# Side-chain chemistry at the helical surface of a SiaC family protein

A protein surface that mixes nonpolar and charged groups poses a double problem: a binder must cover the hydrocarbon without stranding polar atoms away from water. The site examined here was of this kind, a largely helical patch where alanine, leucine, valine and phenylalanine lay beside arginine, histidine and glutamate. It belonged to a SiaC family regulatory phosphoprotein domain-containing protein from *Pseudogulbenkiania*, and the sequence used may represent a single domain.

Target sequence: MAEAFGQPGPAPAAVIVLQQRHSTLAGFTTLPRDRPMLSPALPVARPDFYLAPGAATPEVDFRFHSGRLLLRGVSCPEDAAAFYDRLFRPLTPYLAGLDHGEVALTLALTRLDADSANQLLTLADLLNNAQAKGSRVHCHVFHDEDDARLQAFHRVLAHEFPGLLAAPLAQVA

Starting minibinder, 78 residues: MGYKPLTEEERKELEELIKKLENMTDEELENYPFGEIPEKIRYRLFYIRFFGPSSSFMSERLKNFIEIYFKAFLEAKQ

All structures and binding outcomes described here were predicted by computation, with no affinity measurements behind them. The binder faced the target with its third and fourth helices and its N-terminal loop. Each trial made one mutation in the running best, initially the starting design, and was judged against it.

## The third helix and neighbouring loops

Trial 1 changed binder phenylalanine 34 to tryptophan, at a loop position with no persistent contact with the target. Predicted affinity was essentially unchanged, and the starting design remained the running best. Although the binder shifted its pose, Trp34 also made no lasting contact, so the larger ring probably had nothing to act on.

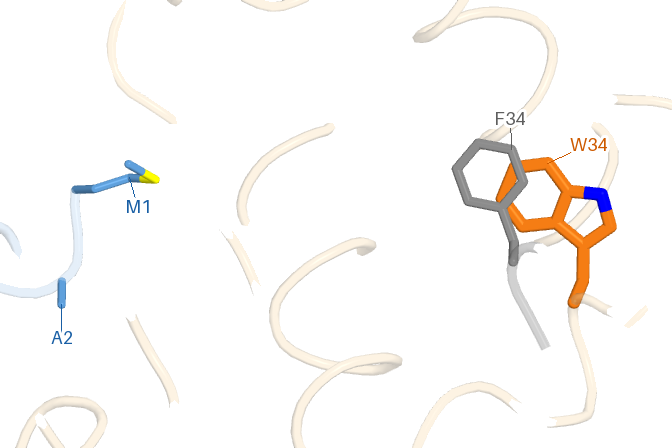
Phenylalanine 34 to tryptophan, with target Met1 and Ala2; close-ups show the old side chain in gray, the new one in orange and target residues in blue. Only one of the repeated predictions is pictured each time, with dashes for its possible hydrogen bonds; the discussion ignores those that don't recur across predictions.

In trial 2, tyrosine 47 to methionine altered a third-helix residue that lay against target Ala117, Leu121 and Val156 and hydrogen-bonded to Asn118, including its backbone. The modelled interface deteriorated sharply. No reliable binding pose emerged, leaving the new contacts unknown. A slender, flexible thioether may have been unable to replace a broad ring spanning two target helices.

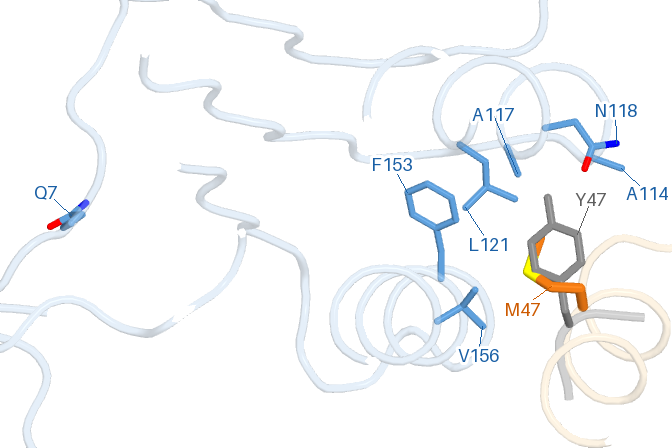
Tyrosine 47 to methionine, with target Ala117, Asn118, Leu121 and Val156.

Trial 3 took phenylalanine 51 to asparagine, one helical turn further on, where the ring nestled among target Leu112, Ala114, Ala117, Arg149 and Phe153. The mutation was predicted to be severely damaging, and the binder could not be placed with confidence. A short amide would probably have left this mostly nonpolar pocket underfilled while finding few hydrogen-bond partners.

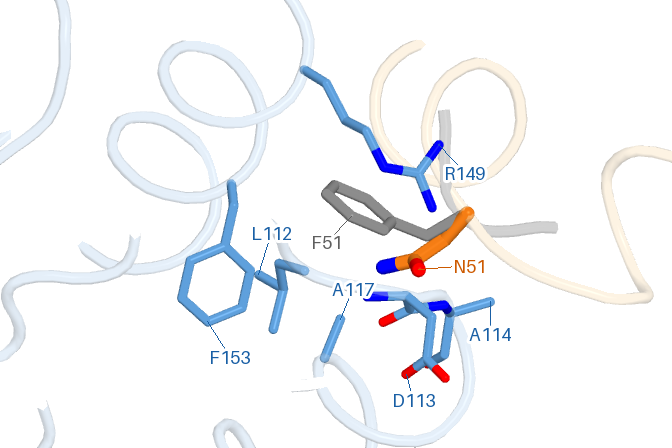
Phenylalanine 51 to asparagine, with the variant laid onto the earlier pose beside target Leu112, Ala114, Ala117, Arg149 and Phe153.

Trial 4 reversed a charge on the third helix with lysine 40 to glutamate. The lysine had only grazed target His159. Predicted affinity rose, and the variant became the running best. Glu40 hydrogen-bonded to His159, and in the shifted pose the backbone of binder Gly2 gained a hydrogen bond to target Thr122. These gains apparently outweighed any repulsion from nearby target Glu160, although the local bond could not be separated from the effect of the shift.

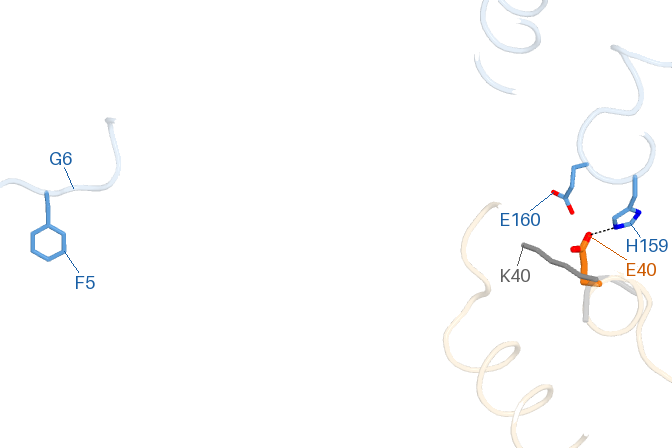
Lysine 40 to glutamate, with target His159 and Glu160.

The same reversal was made in the N-terminal loop in trial 5, lysine 4 to glutamate, where the lysine made only glancing contact with target Glu160. It was predicted to be tolerated, with no clear gain, and was not carried forward. Glu4 had no stable partner. As the pose moved, binder Met1 met target Phe88 and binder Tyr3 met Asp125 and Phe161, while the bond from Gly2 to Thr122 and the contact of Tyr3 with Val156 disappeared. The gains and losses may have cancelled.

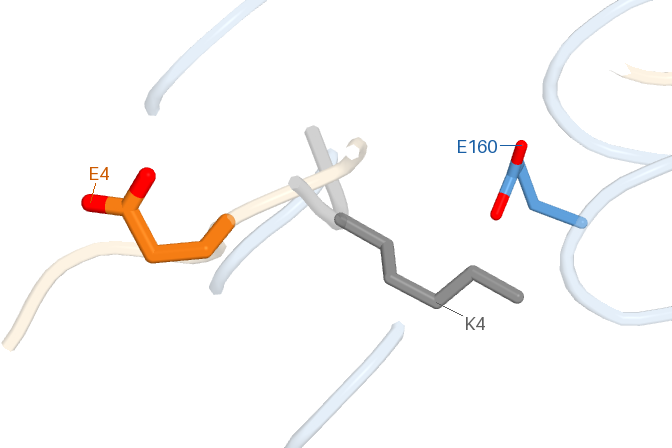
Lysine 4 to glutamate, with target Glu160.

Trial 6 changed tyrosine 47 to tryptophan, replacing the ring that covered target Ala117, Leu121 and Val156 and hydrogen-bonded to Asn118. The variant outperformed the running best in silico and succeeded it, so both Glu40 and Trp47 were carried forward. The indole retained those nonpolar contacts, rested against Asn118 without the hydrogen bonds, and reached target Phe153. Together with the methionine result, this suggested that broad aromatic coverage mattered more here than the tyrosine hydroxyl.

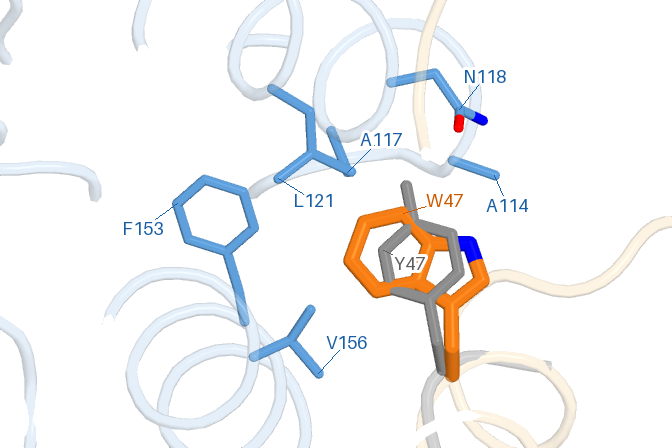
Tyrosine 47 to tryptophan, with target Ala117, Asn118, Leu121, Phe153 and Val156.

## The histidine edge and its surroundings

Binder Tyr43, on the third helix, lay across target Arg155, Val156 and His159. Trial 7 changed this tyrosine 43 to leucine, and predicted affinity fell. Leu43 still touched Val156 and His159 but no longer Arg155. Elsewhere, binder Tyr3 lost its hydrogen bond to Glu160, and Glu40 lost the packing against His159 that it had in the running best. Hydrophobicity alone seemed insufficient without the reach of the ring.

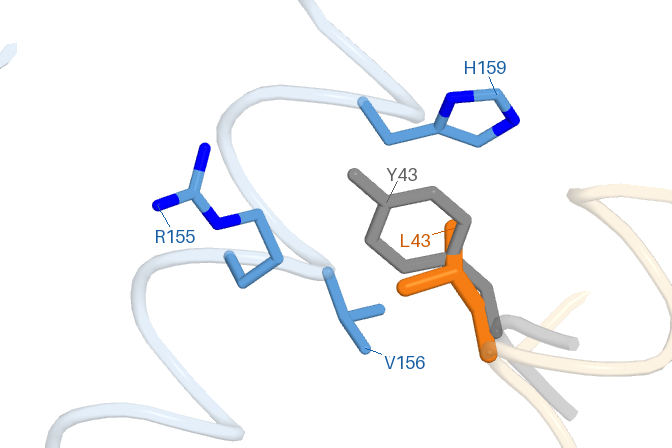
Tyrosine 43 to leucine, with target Arg155, Val156 and His159.

Trial 8, tyrosine 43 to histidine, offered the same three target residues a smaller, more polar ring. It underperformed in silico. His43 likewise kept Val156 and His159 but missed Arg155, and Glu40 again ceased to pack against His159. Binder Phe73 and Lys77 picked up contacts with Arg155, apparently without making up the deficit. Ring size therefore seemed to matter as well as aromatic character.

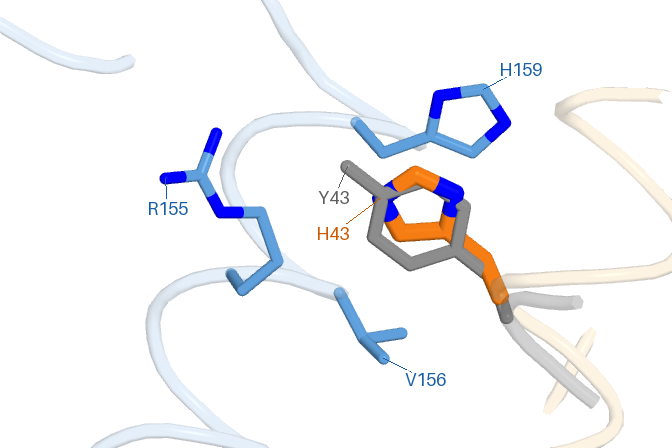
Tyrosine 43 to histidine, with target Arg155, Val156 and His159.

In trial 9, glycine 2 to serine added a side chain to the loop residue whose backbone hydrogen-bonded to target Thr122. The modelled interface deteriorated. Ser2 held no consistent contact, the pose moved, and Glu40 lost its packing against His159. Glycine can adopt backbone conformations that are costly for other residues, and this freedom may have allowed the bond to Thr122.

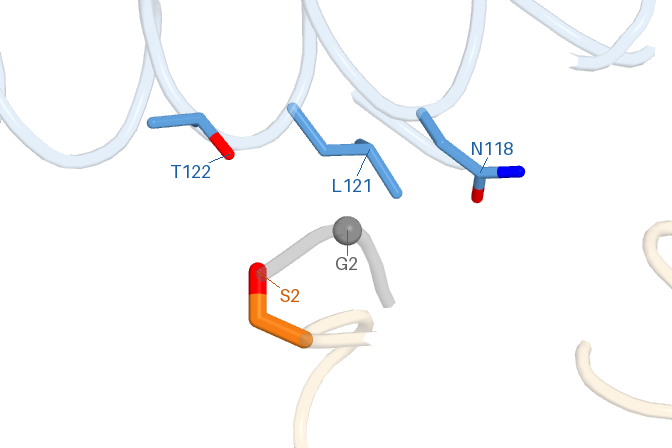
Glycine 2 to serine, with target Asn118, Leu121 and Thr122.

Trial 10 changed phenylalanine 50 to methionine. This third-helix residue had covered target Ala148, Arg149 and Ala152, with a backbone hydrogen bond to Arg149. Predicted affinity fell steeply, and no dependable pose was obtained. Because methionine could in principle make the same backbone bond, the likelier loss was a rigid, flat face suited to the shallow surface formed by the alanines.

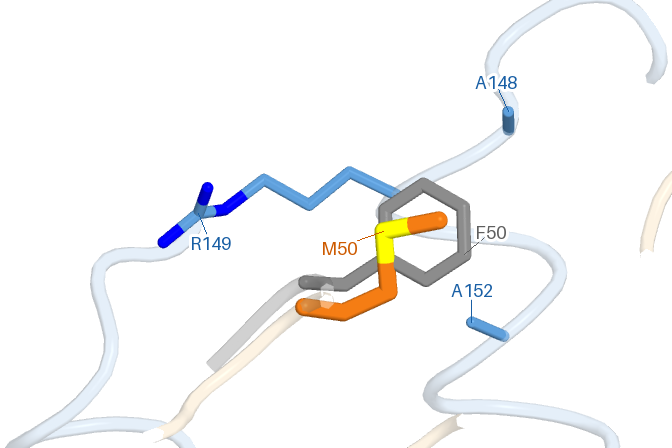
Phenylalanine 50 to methionine, with the variant laid onto the earlier pose beside target Ala148, Arg149 and Ala152.

Trial 11, tyrosine 43 to glutamine, put a flexible amide in place of the ring over target Arg155, Val156 and His159. This was predicted to be highly damaging. Gln43 touched and hydrogen-bonded to His159 but left the other two residues. Binder Phe70 and Leu74 also lost Arg155, although Phe73 gained it, and Glu40 no longer packed against His159. A new hydrogen bond was apparently poor compensation for so much lost packing.

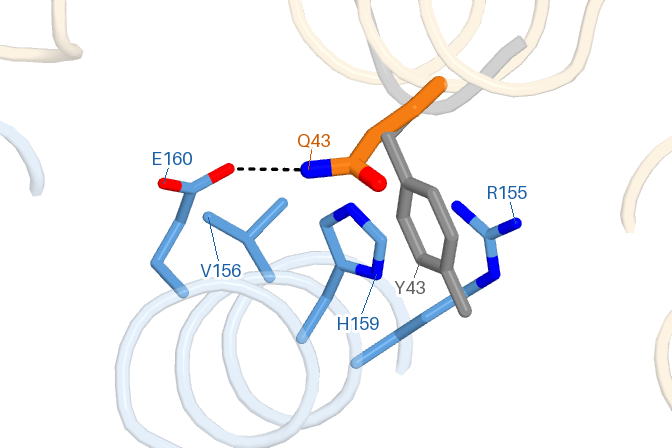
Tyrosine 43 to glutamine, with target Arg155, Val156, His159 and Glu160.

## The nonpolar pocket and the flanking contacts

Trial 12 changed phenylalanine 51 to leucine. In the running best, the ring contacted target Leu112, Ala114, Ala117, Arg149, Ala152 and Phe153. The variant underperformed by a wide margin in silico and gave no trustworthy pose. Since nonpolar leucine fared poorly, as polar asparagine had, the pocket probably required the volume and flat shape of the ring.

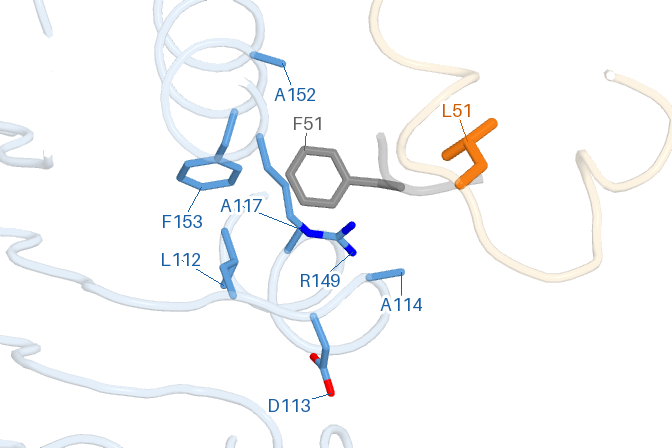
Phenylalanine 51 to leucine, with the variant laid onto the earlier pose beside target Leu112, Ala114, Ala117, Arg149, Ala152 and Phe153.

By trial 13, lysine 4 to alanine, the loop lysine formed a salt bridge with target Glu160 in the running best. Predicted affinity dropped sharply, and the pose became uncertain. Loss of the bridge was not a secure explanation, because glutamate had been tolerated here. The bridge may have mattered only once Trp47 was present, or the loop may have needed a long polar residue of either charge. The contacts did not settle the question.

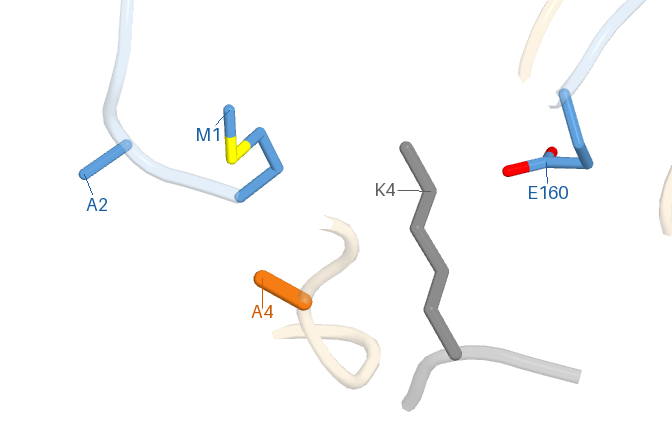
Lysine 4 to alanine, with the variant laid onto the earlier pose beside target Glu160, Met1 and Ala2.

Trial 14 substituted a short amide, tyrosine 43 to asparagine, at the position spanning target Arg155, Val156 and His159. The modelled interface deteriorated greatly. Asn43 merely brushed His159, and in the altered pose binder Glu39 lost His159 and Leu74 lost Arg155, while Lys71 gained Ala148 and Phe73 gained Arg155. Every replacement at position 43 had lost its own contact with Arg155, and the amides, which fared worst, had also lost Val156, suggesting that both contacts contributed.

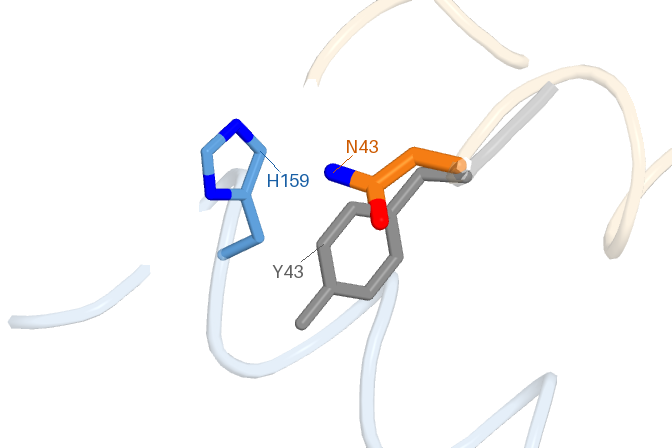
Tyrosine 43 to asparagine, with the old binder laid onto the new pose beside target His159.

On the fourth helix, trial 15 changed phenylalanine 70 to leucine, removing a ring that touched target Ala148, Gln151, Ala152 and Arg155. The mutation was predicted to be damaging. Leu70 retained only Ala152, so the smaller side chain probably covered too little of the target helix.

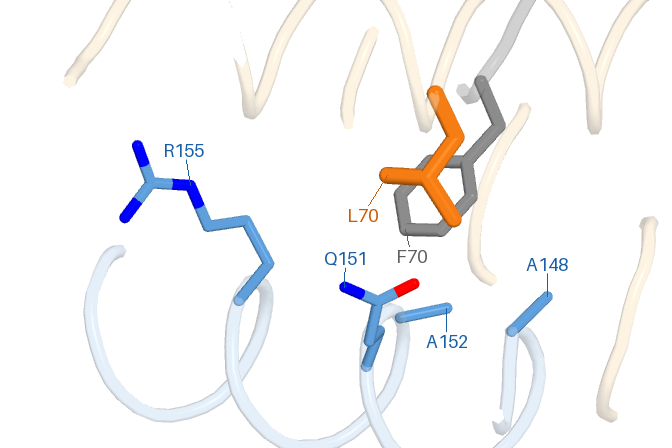
Phenylalanine 70 to leucine, with target Ala148, Gln151, Ala152 and Arg155.

Trial 16 changed tyrosine 3 to histidine in the N-terminal loop. The tyrosine had rested on target Leu121, Val156 and Glu160 and hydrogen-bonded to the glutamate. Predicted affinity fell far below that of the running best. His3 kept Leu121 and made a backbone hydrogen bond to Thr122, while Gly2 lost its own. The pose shifted, bringing binder Tyr43 to Leu121 and Glu160 but breaking the contact of Glu39 and the hydrogen bond of Glu40 with His159. The shorter ring was probably unable to span the nonpolar patch and Glu160 together.

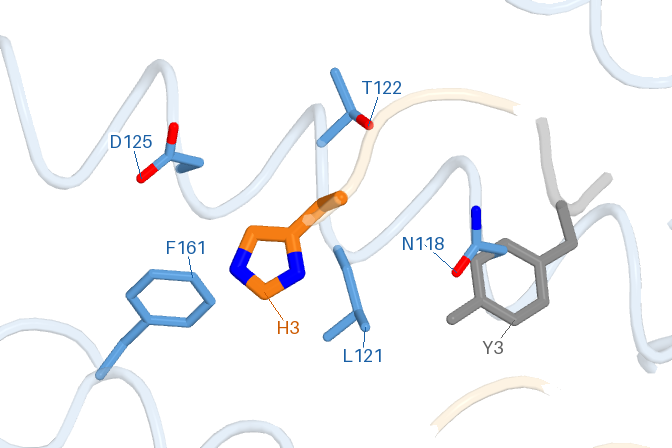
Tyrosine 3 to histidine, with the old binder laid onto the new pose beside target Asn118, Leu121, Thr122, Asp125 and Phe161.

## Requirements of the site

The best design overall was that of trial 6, carrying lysine 40 to glutamate and tyrosine 47 to tryptophan. It far outperformed the starting design in silico, and its interface was modelled with confidence.

Final sequence: MGYKPLTEEERKELEELIKKLENMTDEELENYPFGEIPEEIRYRLFWIRFFGPSSSFMSERLKNFIEIYFKAFLEAKQ

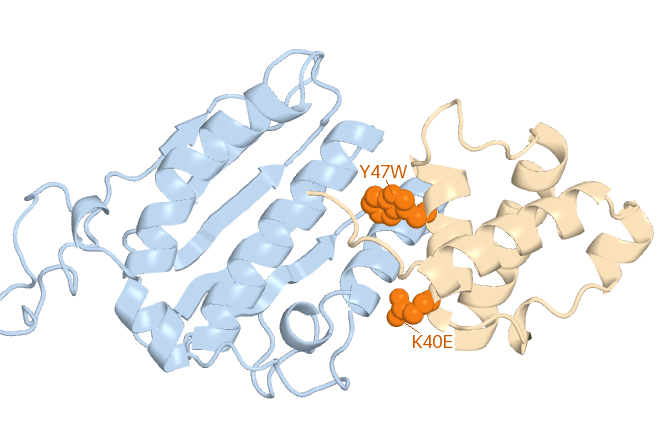
The final complex, with the target in pale blue, the binder in pale orange and the side chains that differ from the start as orange spheres.

The predictions favored an interface carried by large aromatic side chains on the binder's third helix: Trp47 across target Ala117, Leu121, Phe153 and Val156, Phe51 in the pocket by Leu112 and Phe153, Phe50 over Ala148 and Ala152, and Tyr43 reaching Arg155, Val156 and His159. Binder Phe70 extended this cover from the fourth helix, and Tyr3 linked the nonpolar patch to target Glu160.

At the rim, the predictions favored binder Glu40 beside target His159, glycine at position 2 near Thr122 and, less securely, a long charged residue such as lysine at position 4. Enlarging the ring at position 34, which made no stable contact, brought no predicted benefit. Above all, the models argued against replacing the interface rings with smaller, more flexible or more polar side chains, even those that remained hydrophobic or offered a new hydrogen bond.